User: Which surface of the target, a DUF447 family protein, does this 65-residue minibinder cover?

Target: MILEGIVTSQNQQGELNIAPMGPVVNPEMSQFVLRPFQTSRTFSNLKETRCGVLHVVDDVLLLAKAAIGQLDELPETFPAEKIDGKVLQSACRWYEFEIESIDETAARTVMQATVVHQGRIRDYFGLNRAKHAVLEAAILATRTHLIEQSELEAQYQALAEIVKKTAGPHEETAFCLLEEYISKAYAEIKS

Starting binder: SDFSESQLKAVKRYMKRADELGLSDKGKRRLMRVLKRMRDNGWYESGDVEDDEEEQILLYIKKEQ

Here is the predicted structure of the unmutated complex.
Amino acid sequence: MILEGIVTSQNQQGELNIAPMGPVVNPEMSQFVLRPFQTSRTFSNLKETRCGVLHVVDDVLLLAKAAIGQLDELPETFPAEKIDGKVLQSACRWYEFEIESIDETAARTVMQATVVHQGRIRDYFGLNRAKHAVLEAAILATRTHLIEQSELEAQYQALAEIVKKTAGPHEETAFCLLEEYISKAYAEIKS
Amino acid sequence: SDFSESQLKAVKRYMKRADELGLSDKGKRRLMRVLKRMRDNGWYESGDVEDDEEEQILLYIKKEQ
Repeated sequence: MILEGIVTSQNQQGELNIAPMGPVVNPEMSQFVLRPFQTSRTFSNLKETRCGVLHVVDDVLLLAKAAIGQLDELPETFPAEKIDGKVLQSACRWYEFEIESIDETAARTVMQATVVHQGRIRDYFGLNRAKHAVLEAAILATRTHLIEQSELEAQYQALAEIVKKTAGPHEETAFCLLEEYISKAYAEIKS
Repeated sequence: SDFSESQLKAVKRYMKRADELGLSDKGKRRLMRVLKRMRDNGWYESGDVEDDEEEQILLYIKKEQ
């Protein structure tokens, strides 16, 4: 099962990275499989330090900003319990993990991870269609180099109807941010 | 560059593959912009991403140049 969330990781200097990720998880939430791109900061940090934190989040504005690299200010954090890392205060739940193995022989890296600590900050909000639509929009926004503009915009139009019907202010803000981002990303590609 | 040593290994692999596919100098500059965006933008790294996405990036740039 793939669980969409946010991973925090650090380099050897302790510089924090915050990135969305969808690891493969087991029902017990005891083992993860992560497949970071080798050009990502997540890959570099996890290879260096062999630990990180997976967050269960419902704050789709934070997720959208992290996905497109527009975190203007560092979110509030607190120290992890078992590993050397940071937990996002805005998360619902967190899972501290250690990397057991790294396989770089495949076209994509495969990292096997074991959970060494977990905690809960607050309950998950629940199912909201606009939060799901923002999640899908954030995923699409990171693929402007793989999807033609007209095709991606058509998918955004369908997601916009879901946001219009079911969003609160934070979901509307997140979706508008993503719309602005894809417009700029495609304009940059054409220039 | 702001790439780590391990990231630079991957960047070199992309650029070697770009040469093999015959990307123009403009296409290679576009590729470098994509790789920097992947470094900086919290690229969405889901388990549902296809194993050949690296090659798909290169082929997409080739098609567009």

Expert: It covers a patch of loops, strands and helices. The loop between binder helices 2 and 3 lies against target P20 to G22, F37 and I139, while the binder's helices meet the stretches around target T39 and H145. All structures here are model-generated, and the binding effects are predicted from them, not measured.

User: Binder A10 rests on target Q38 and E53 on target F37 and L146, while G42 and Q56 only graze the surface. Does A10->L, G42->A, E53->A, Q56->I gain or lose affinity?

Expert: It loses predicted affinity. The design cannot be placed reliably, so contacts do not explain why.

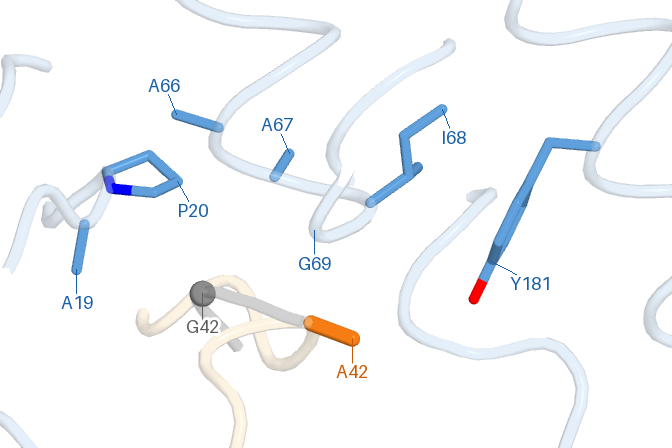
G42->A near target P20 and A67, with the old side chain gray, the new one orange and target residues blue. Each close-up shows one of several predicted models, with close polar atoms joined by dashes; the description keeps to bonds found in a majority of the models.

User: Binder N41 touches target I68 and G69; E45 lies against target M21, P36 and F37 and hydrogen-bonds to G22, F37 and S40. Is N41->M, E45->V an improvement?

Expert: No, a predicted regression. M41 reaches target T142 and Y181, but V45 keeps only the packing against target F37. Losing the glutamate's hydrogen bonds may outweigh the added packing.

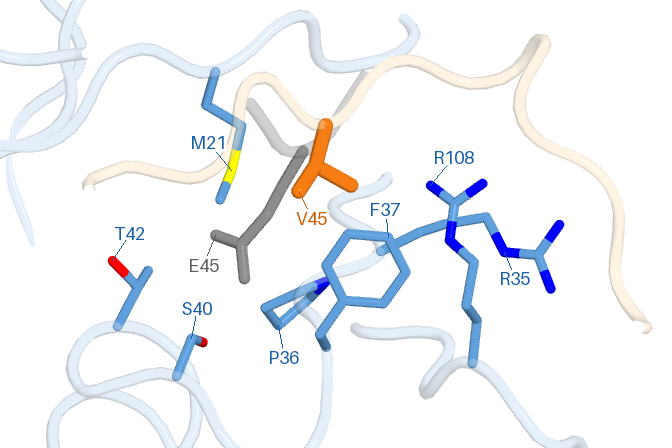
E45->V beside target M21, F37 and S40.

User: Binder S4 hydrogen-bonds to target S44, S6 hardly makes contact, and V34 leans on target H145. With S4->Q, S6->N, V34->S, is binding tightened or loosened?

Expert: Loosened, by the look of the prediction. Q4 and N6 both bond to target S44, but S34 nearly loses target H145, perhaps costing more than the polar additions return.

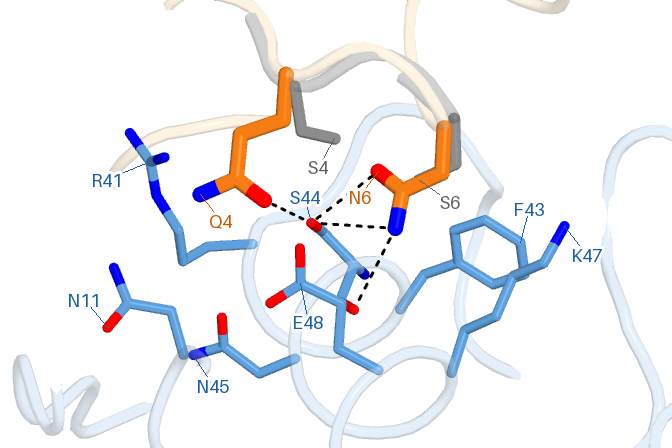
S6->N and S4->Q near target S44 and K47.

User: Binder W43 contacts target F37, T142, R143 and H145, and S46's backbone bonds to target R108. E53 and Y60 share target L146, also touching F37 and H145 respectively. What follows from W43->N, S46->M, E53->F, Y60->P?

Expert: Decline, predicted to be large. No dependable placement emerges, though removing a big aromatic and putting proline in helix 3 are plausible causes.

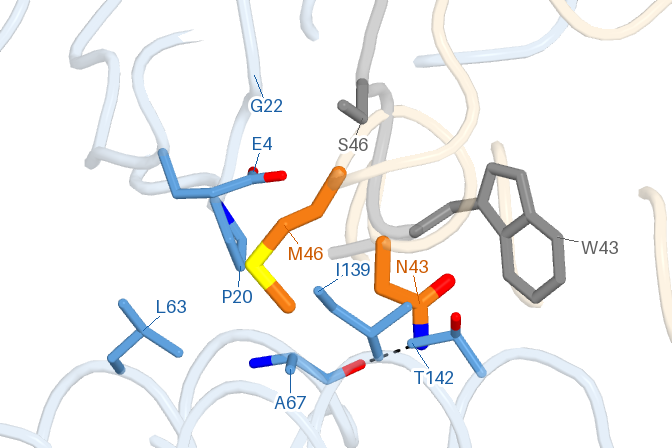
W43->N and S46->M near target P20, G22 and T142.

User: Binder R13 bonds to target Q38, M38 touches target F37, and V34 and Y60 meet target H145. How does R13->K, V34->R, M38->L, Y60->W compare with the current lead?

Expert: It is predicted to bind far more weakly. Its position is uncertain, and no single mutation can be blamed.

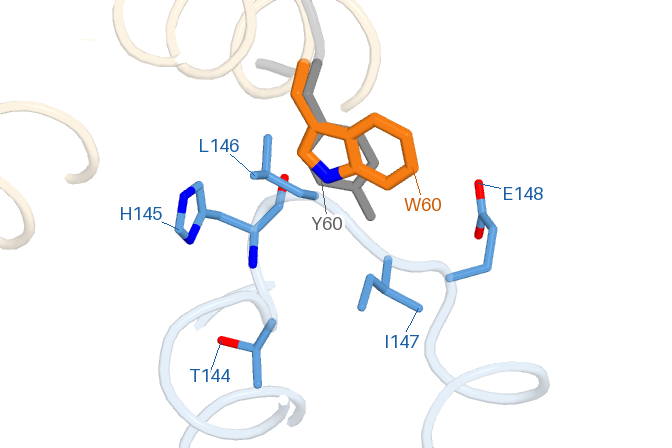
Y60->W beside target H145 and L146.

User: Binder D51 forms a salt bridge with target R35, while M38 and E53 touch target F37. Does M38->T, D51->Y, E53->T gain or lose affinity?

Expert: It loses computed affinity. The new contacts are unresolved, but tyrosine cannot keep the salt bridge, and threonine tends to suit helices poorly.

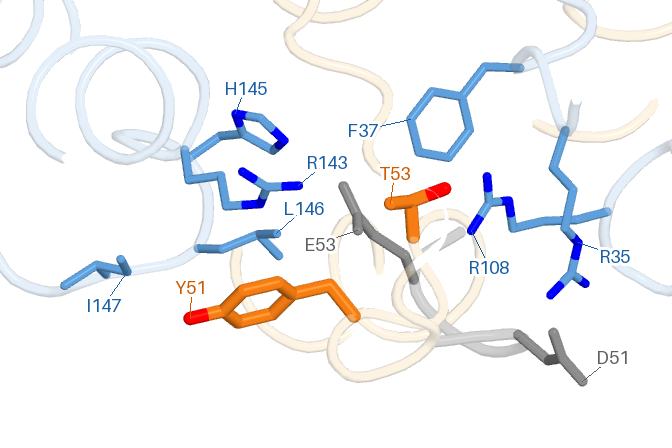
D51->Y and E53->T, laid onto the earlier design's pose, near target R35 and F37.

User: Binder Y44 bonds to target E4 and nestles among P20, L135, I139 and T142. R13, N41 and D51 meet target Q38, I68 and R35 respectively. Does R13->G, N41->I, Y44->H, D51->N improve binding?

Expert: No, a regression is expected. The modelled arrangement is unreliable, so lost hydrophobic and charge contacts are only a guess at the cause.

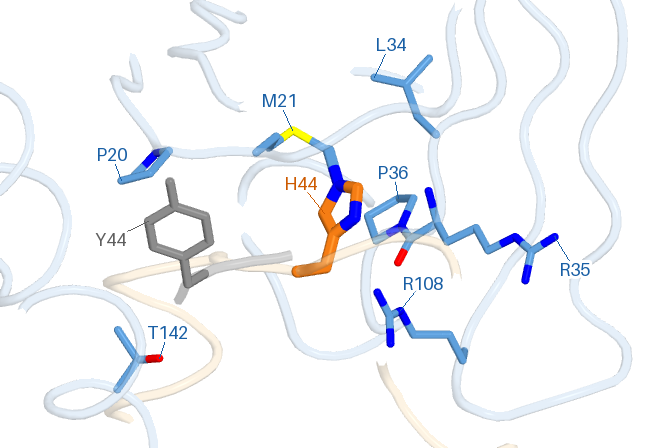
Y44->H near target P20, M21 and T142.

User: Binder M38, in helix 2, rests against target F37. Does M38->Q tighten or loosen binding?

Expert: It tightens it in the prediction, and this design becomes the current lead. The new glutamine hydrogen-bonds to target T39, suggesting that an amide suits this polar edge. Binder Y44 also picks up target M21, and E54 target A107.

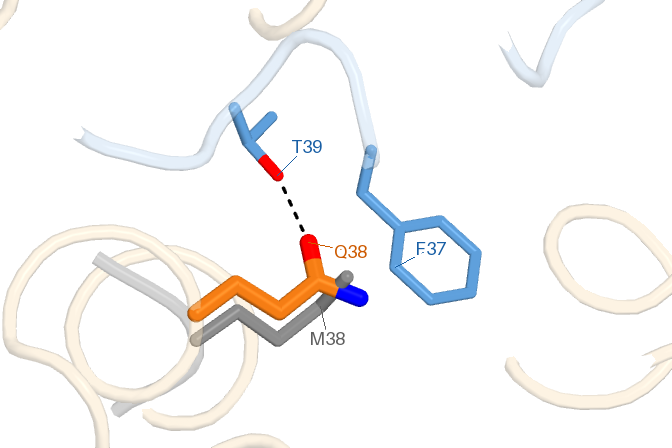
M38->Q beside target F37 and T39.

User: Binder Q7, in helix 1, bonds to the backbone of target T39 and S40. What is the consequence of Q7->D?

Expert: Decline, as modelled. Aspartate loses those bonds, probably because it is shorter and lacks the amide donor. Binder R13 also loses its bond to target Q38.

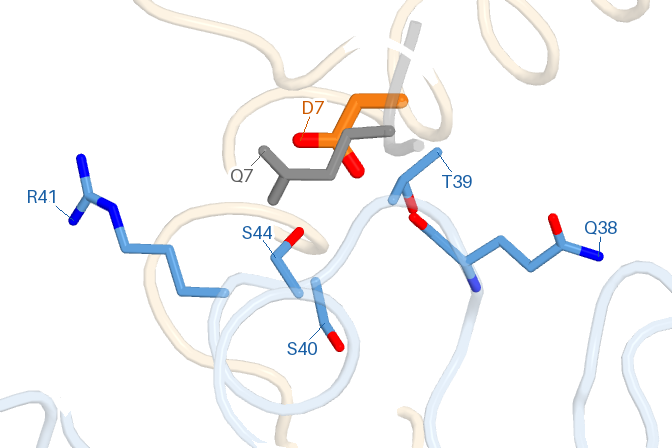
Q7->D near target T39, S40 and S44.

User: Binder R37 now just brushes target Y181, S46 bonds to target E4 and R108, and Y60 lies on target H145 and L146. How does R37->F, S46->N, Y60->F compare with the current lead?

Expert: Predicted binding is about the same, so the mutations are not kept. Binder F37 meets target I68 and T142, and F60 extends to target I147 and E148, but N46 lacks the bond to target E4. Gains and losses may cancel.

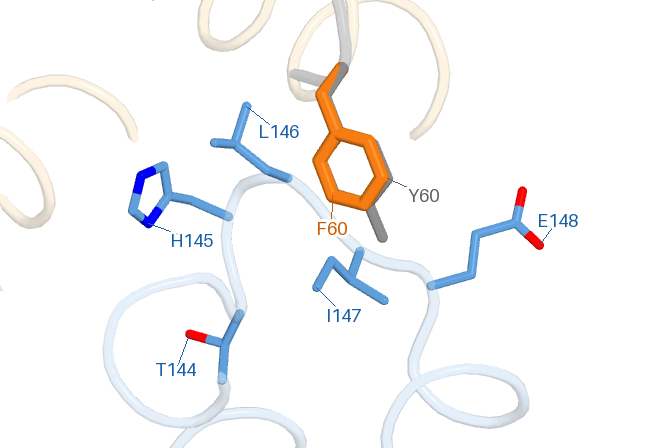
Y60->F alongside target H145 to E148.

User: Binder V34, in helix 2, touches target H145. Does V34->Y gain or lose affinity?

Expert: It loses modelled affinity. Tyrosine touches the same histidine and adds no partner; the contacts do not explain the drop.

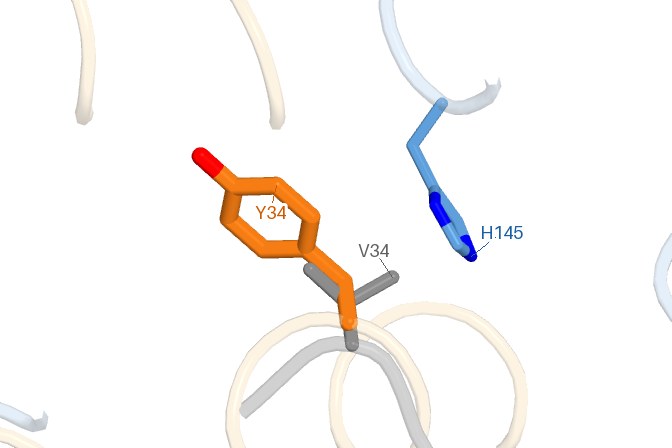
V34->Y beside target H145.

User: In the binder loop, W43 contacts target F37, T142 and A67; Y44 sits among target P20, L63, L135 and I139; E45 bonds to target G22, F37 and S40. Is W43->F, Y44->E, E45->S an improvement?

Expert: Yes, a predicted improvement, and it becomes the current lead. F43 occupies the tyrosine's hydrophobic pocket, E44 takes over the old glutamate's hydrogen bonds, and S45 bonds to target E4, although D51 loses its salt bridge.

The loop appears to shift by one residue, preserving an aromatic followed by a glutamate. Phenylalanine may suit the largely nonpolar pocket better, but the mutations' effects cannot be separated.

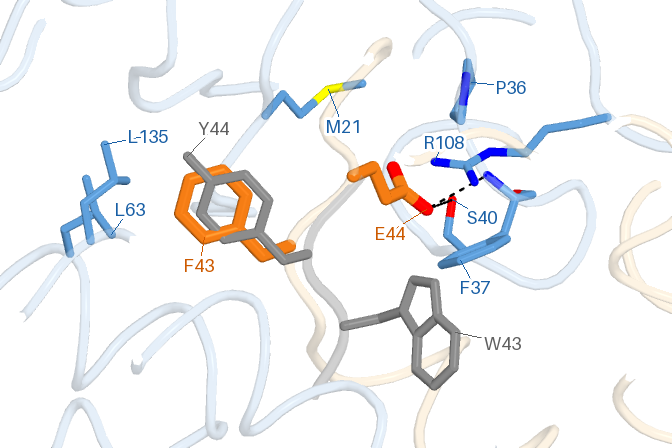
Y44->E and W43->F among target M21, F37, S40 and L135.

User: With F43 in that pocket, E44 holding those bonds and V34 on target H145, does V34->S, F43->I, E44->R tighten or loosen binding?

Expert: It loosens it greatly, going by the prediction. No trustworthy geometry results, but isoleucine may fill the pocket poorly, and arginine reverses the charge near target R108.

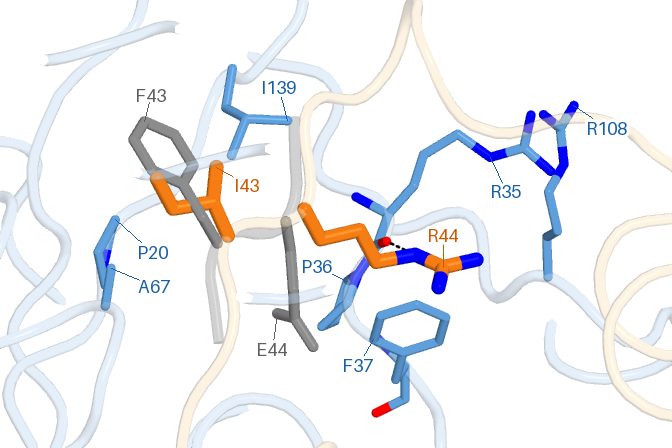
F43->I and E44->R near target P20, R108 and I139.

User: Binder G42 makes a backbone hydrogen bond with target A67. What is the effect of G42->V?

Expert: None, or nearly so, in predicted binding, and glycine stays. Valine finds target F37, but the backbone bonds from position 42 to target A67 and from E44 to target P20 disappear, possibly an even trade.

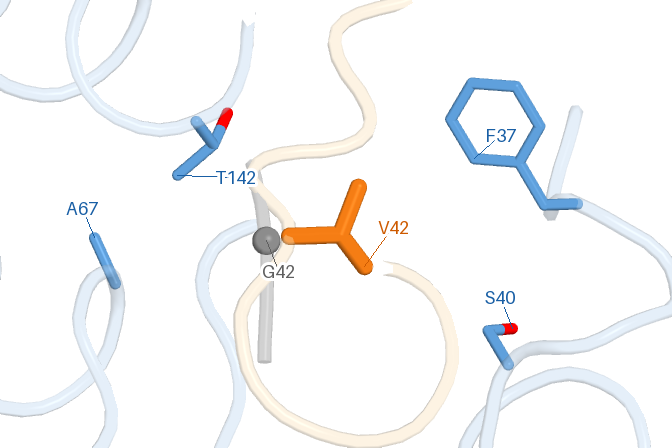
G42->V near target F37 and A67.

User: Binder R37 now bonds to target T144 and pairs with E188, while Y60 still lies on target H145 and L146. How does R37->F, Y60->F compare with the current lead?

Expert: It is predicted to bind more tightly, and both mutations are kept. Binder F37 settles against target T142, F60 spans target H145 to E148, and N41 gains a bond to target G69. Added packing plausibly outweighs the arginine's polar contacts. The pair gives no gain alongside S46->N on the earlier loop, so context seems to matter.

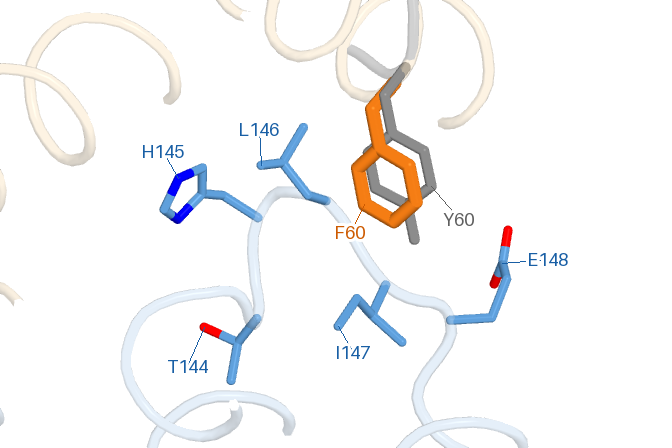
Y60->F beside target H145, L146 and I147.

User: Binder R30 touches target I189, S46 meets target I2 and G22, D52 has no lasting partner, and E64 sits near the like-charged target E148. Does R30->L, S46->N, D52->N, E64->H gain or lose affinity?

Expert: It gains predicted affinity and becomes the current lead. N46 adds target P23, V24 and R35 and bonds to the backbone of V33. H64 bonds to target E148 and joins L30 on target I189, while N52 stays free. Better loop fit and relieved repulsion are likely contributors, though neither is isolated.

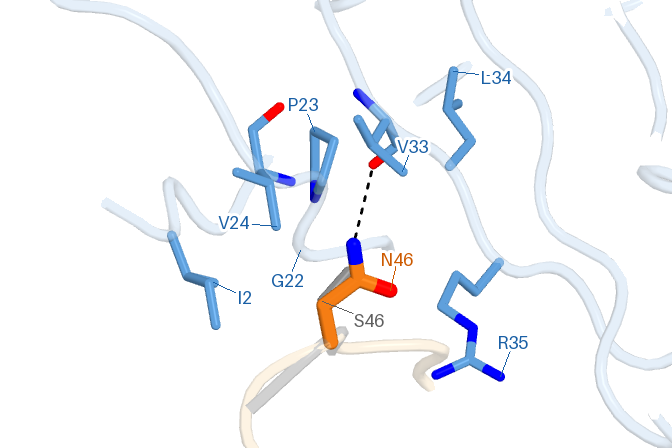
S46->N among target I2, P23, V33 and R35.

User: Binder D40, at the end of helix 2, forms a salt bridge with target R41. Is D40->P an improvement?

Expert: No, a large predicted regression. Proline touches target R41 but cannot pair with its charge, and neighboring binder N41 loses its contacts with target I68 and the G69 backbone. That suggests the entry to the loop is also distorted.

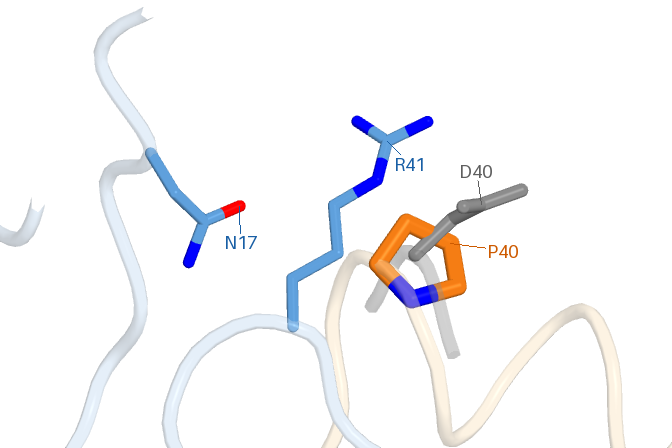
D40->P near target N17 and R41.

User: Binder F37 rests on target I68 and T142, and E44 bonds to the backbone of target P20, G22 and F37. With F37->I, E44->K, is binding tightened or loosened?

Expert: Loosened, as computed. I37 hardly reaches the target, and K44 keeps only the G22 bond while approaching the positive target R108. Lost packing and repulsion probably both contribute.

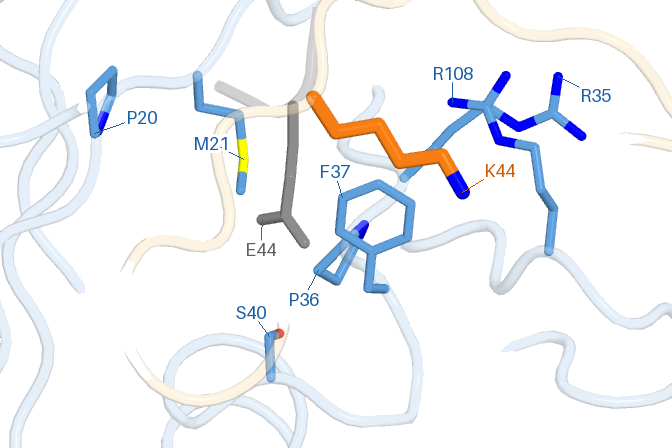
E44->K near target F37, S40 and R108.

User: Which design is best overall?

Expert: The one carrying R30->L, R37->F, M38->Q, W43->F, Y44->E, E45->S, S46->N, D52->N, Y60->F and E64->H. It is predicted to bind far better than the start, with a confidently modelled interface.

Final binder: SDFSESQLKAVKRYMKRADELGLSDKGKRLLMRVLKFQRDNGFESNGDVEDNEEEQILLFIKKHQ

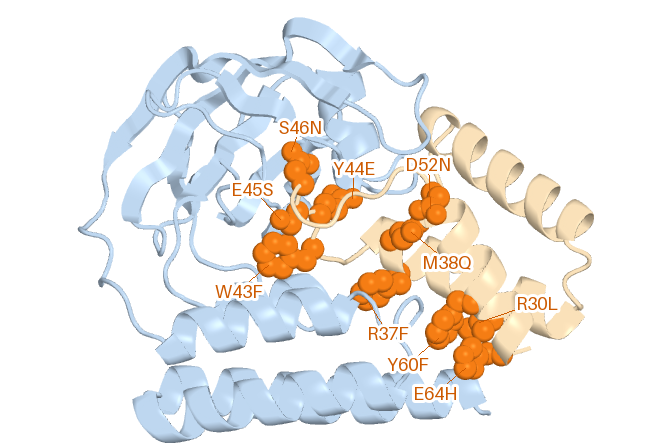
The final complex, with the target pale blue, the binder pale orange and side chains that differ from the start as orange spheres.

User: What does this target want from a binder?

Expert: The predictions favor a loop carrying an aromatic followed by a glutamate: binder F43 in the pocket of target P20, L63, L135 and I139, and E44 bonding to the target backbone. Small polar S45 and N46 extend that network.

On the binder's helices, they favor phenylalanines at 37 and 60 against target T142 and H145 to E148, and valine at 34 on target H145. Glutamines at 7 and 38 supply hydrogen bonds around target T39, D40 pairs with target R41, and position 64 appears to suit a non-acidic partner for target E148.

They disfavor proline at 40, aspartate at 7 and tyrosine at 34. Designs with a positive charge at 44, serine at 34 or proline at 60 also fare worse, although those mutations appear only alongside others.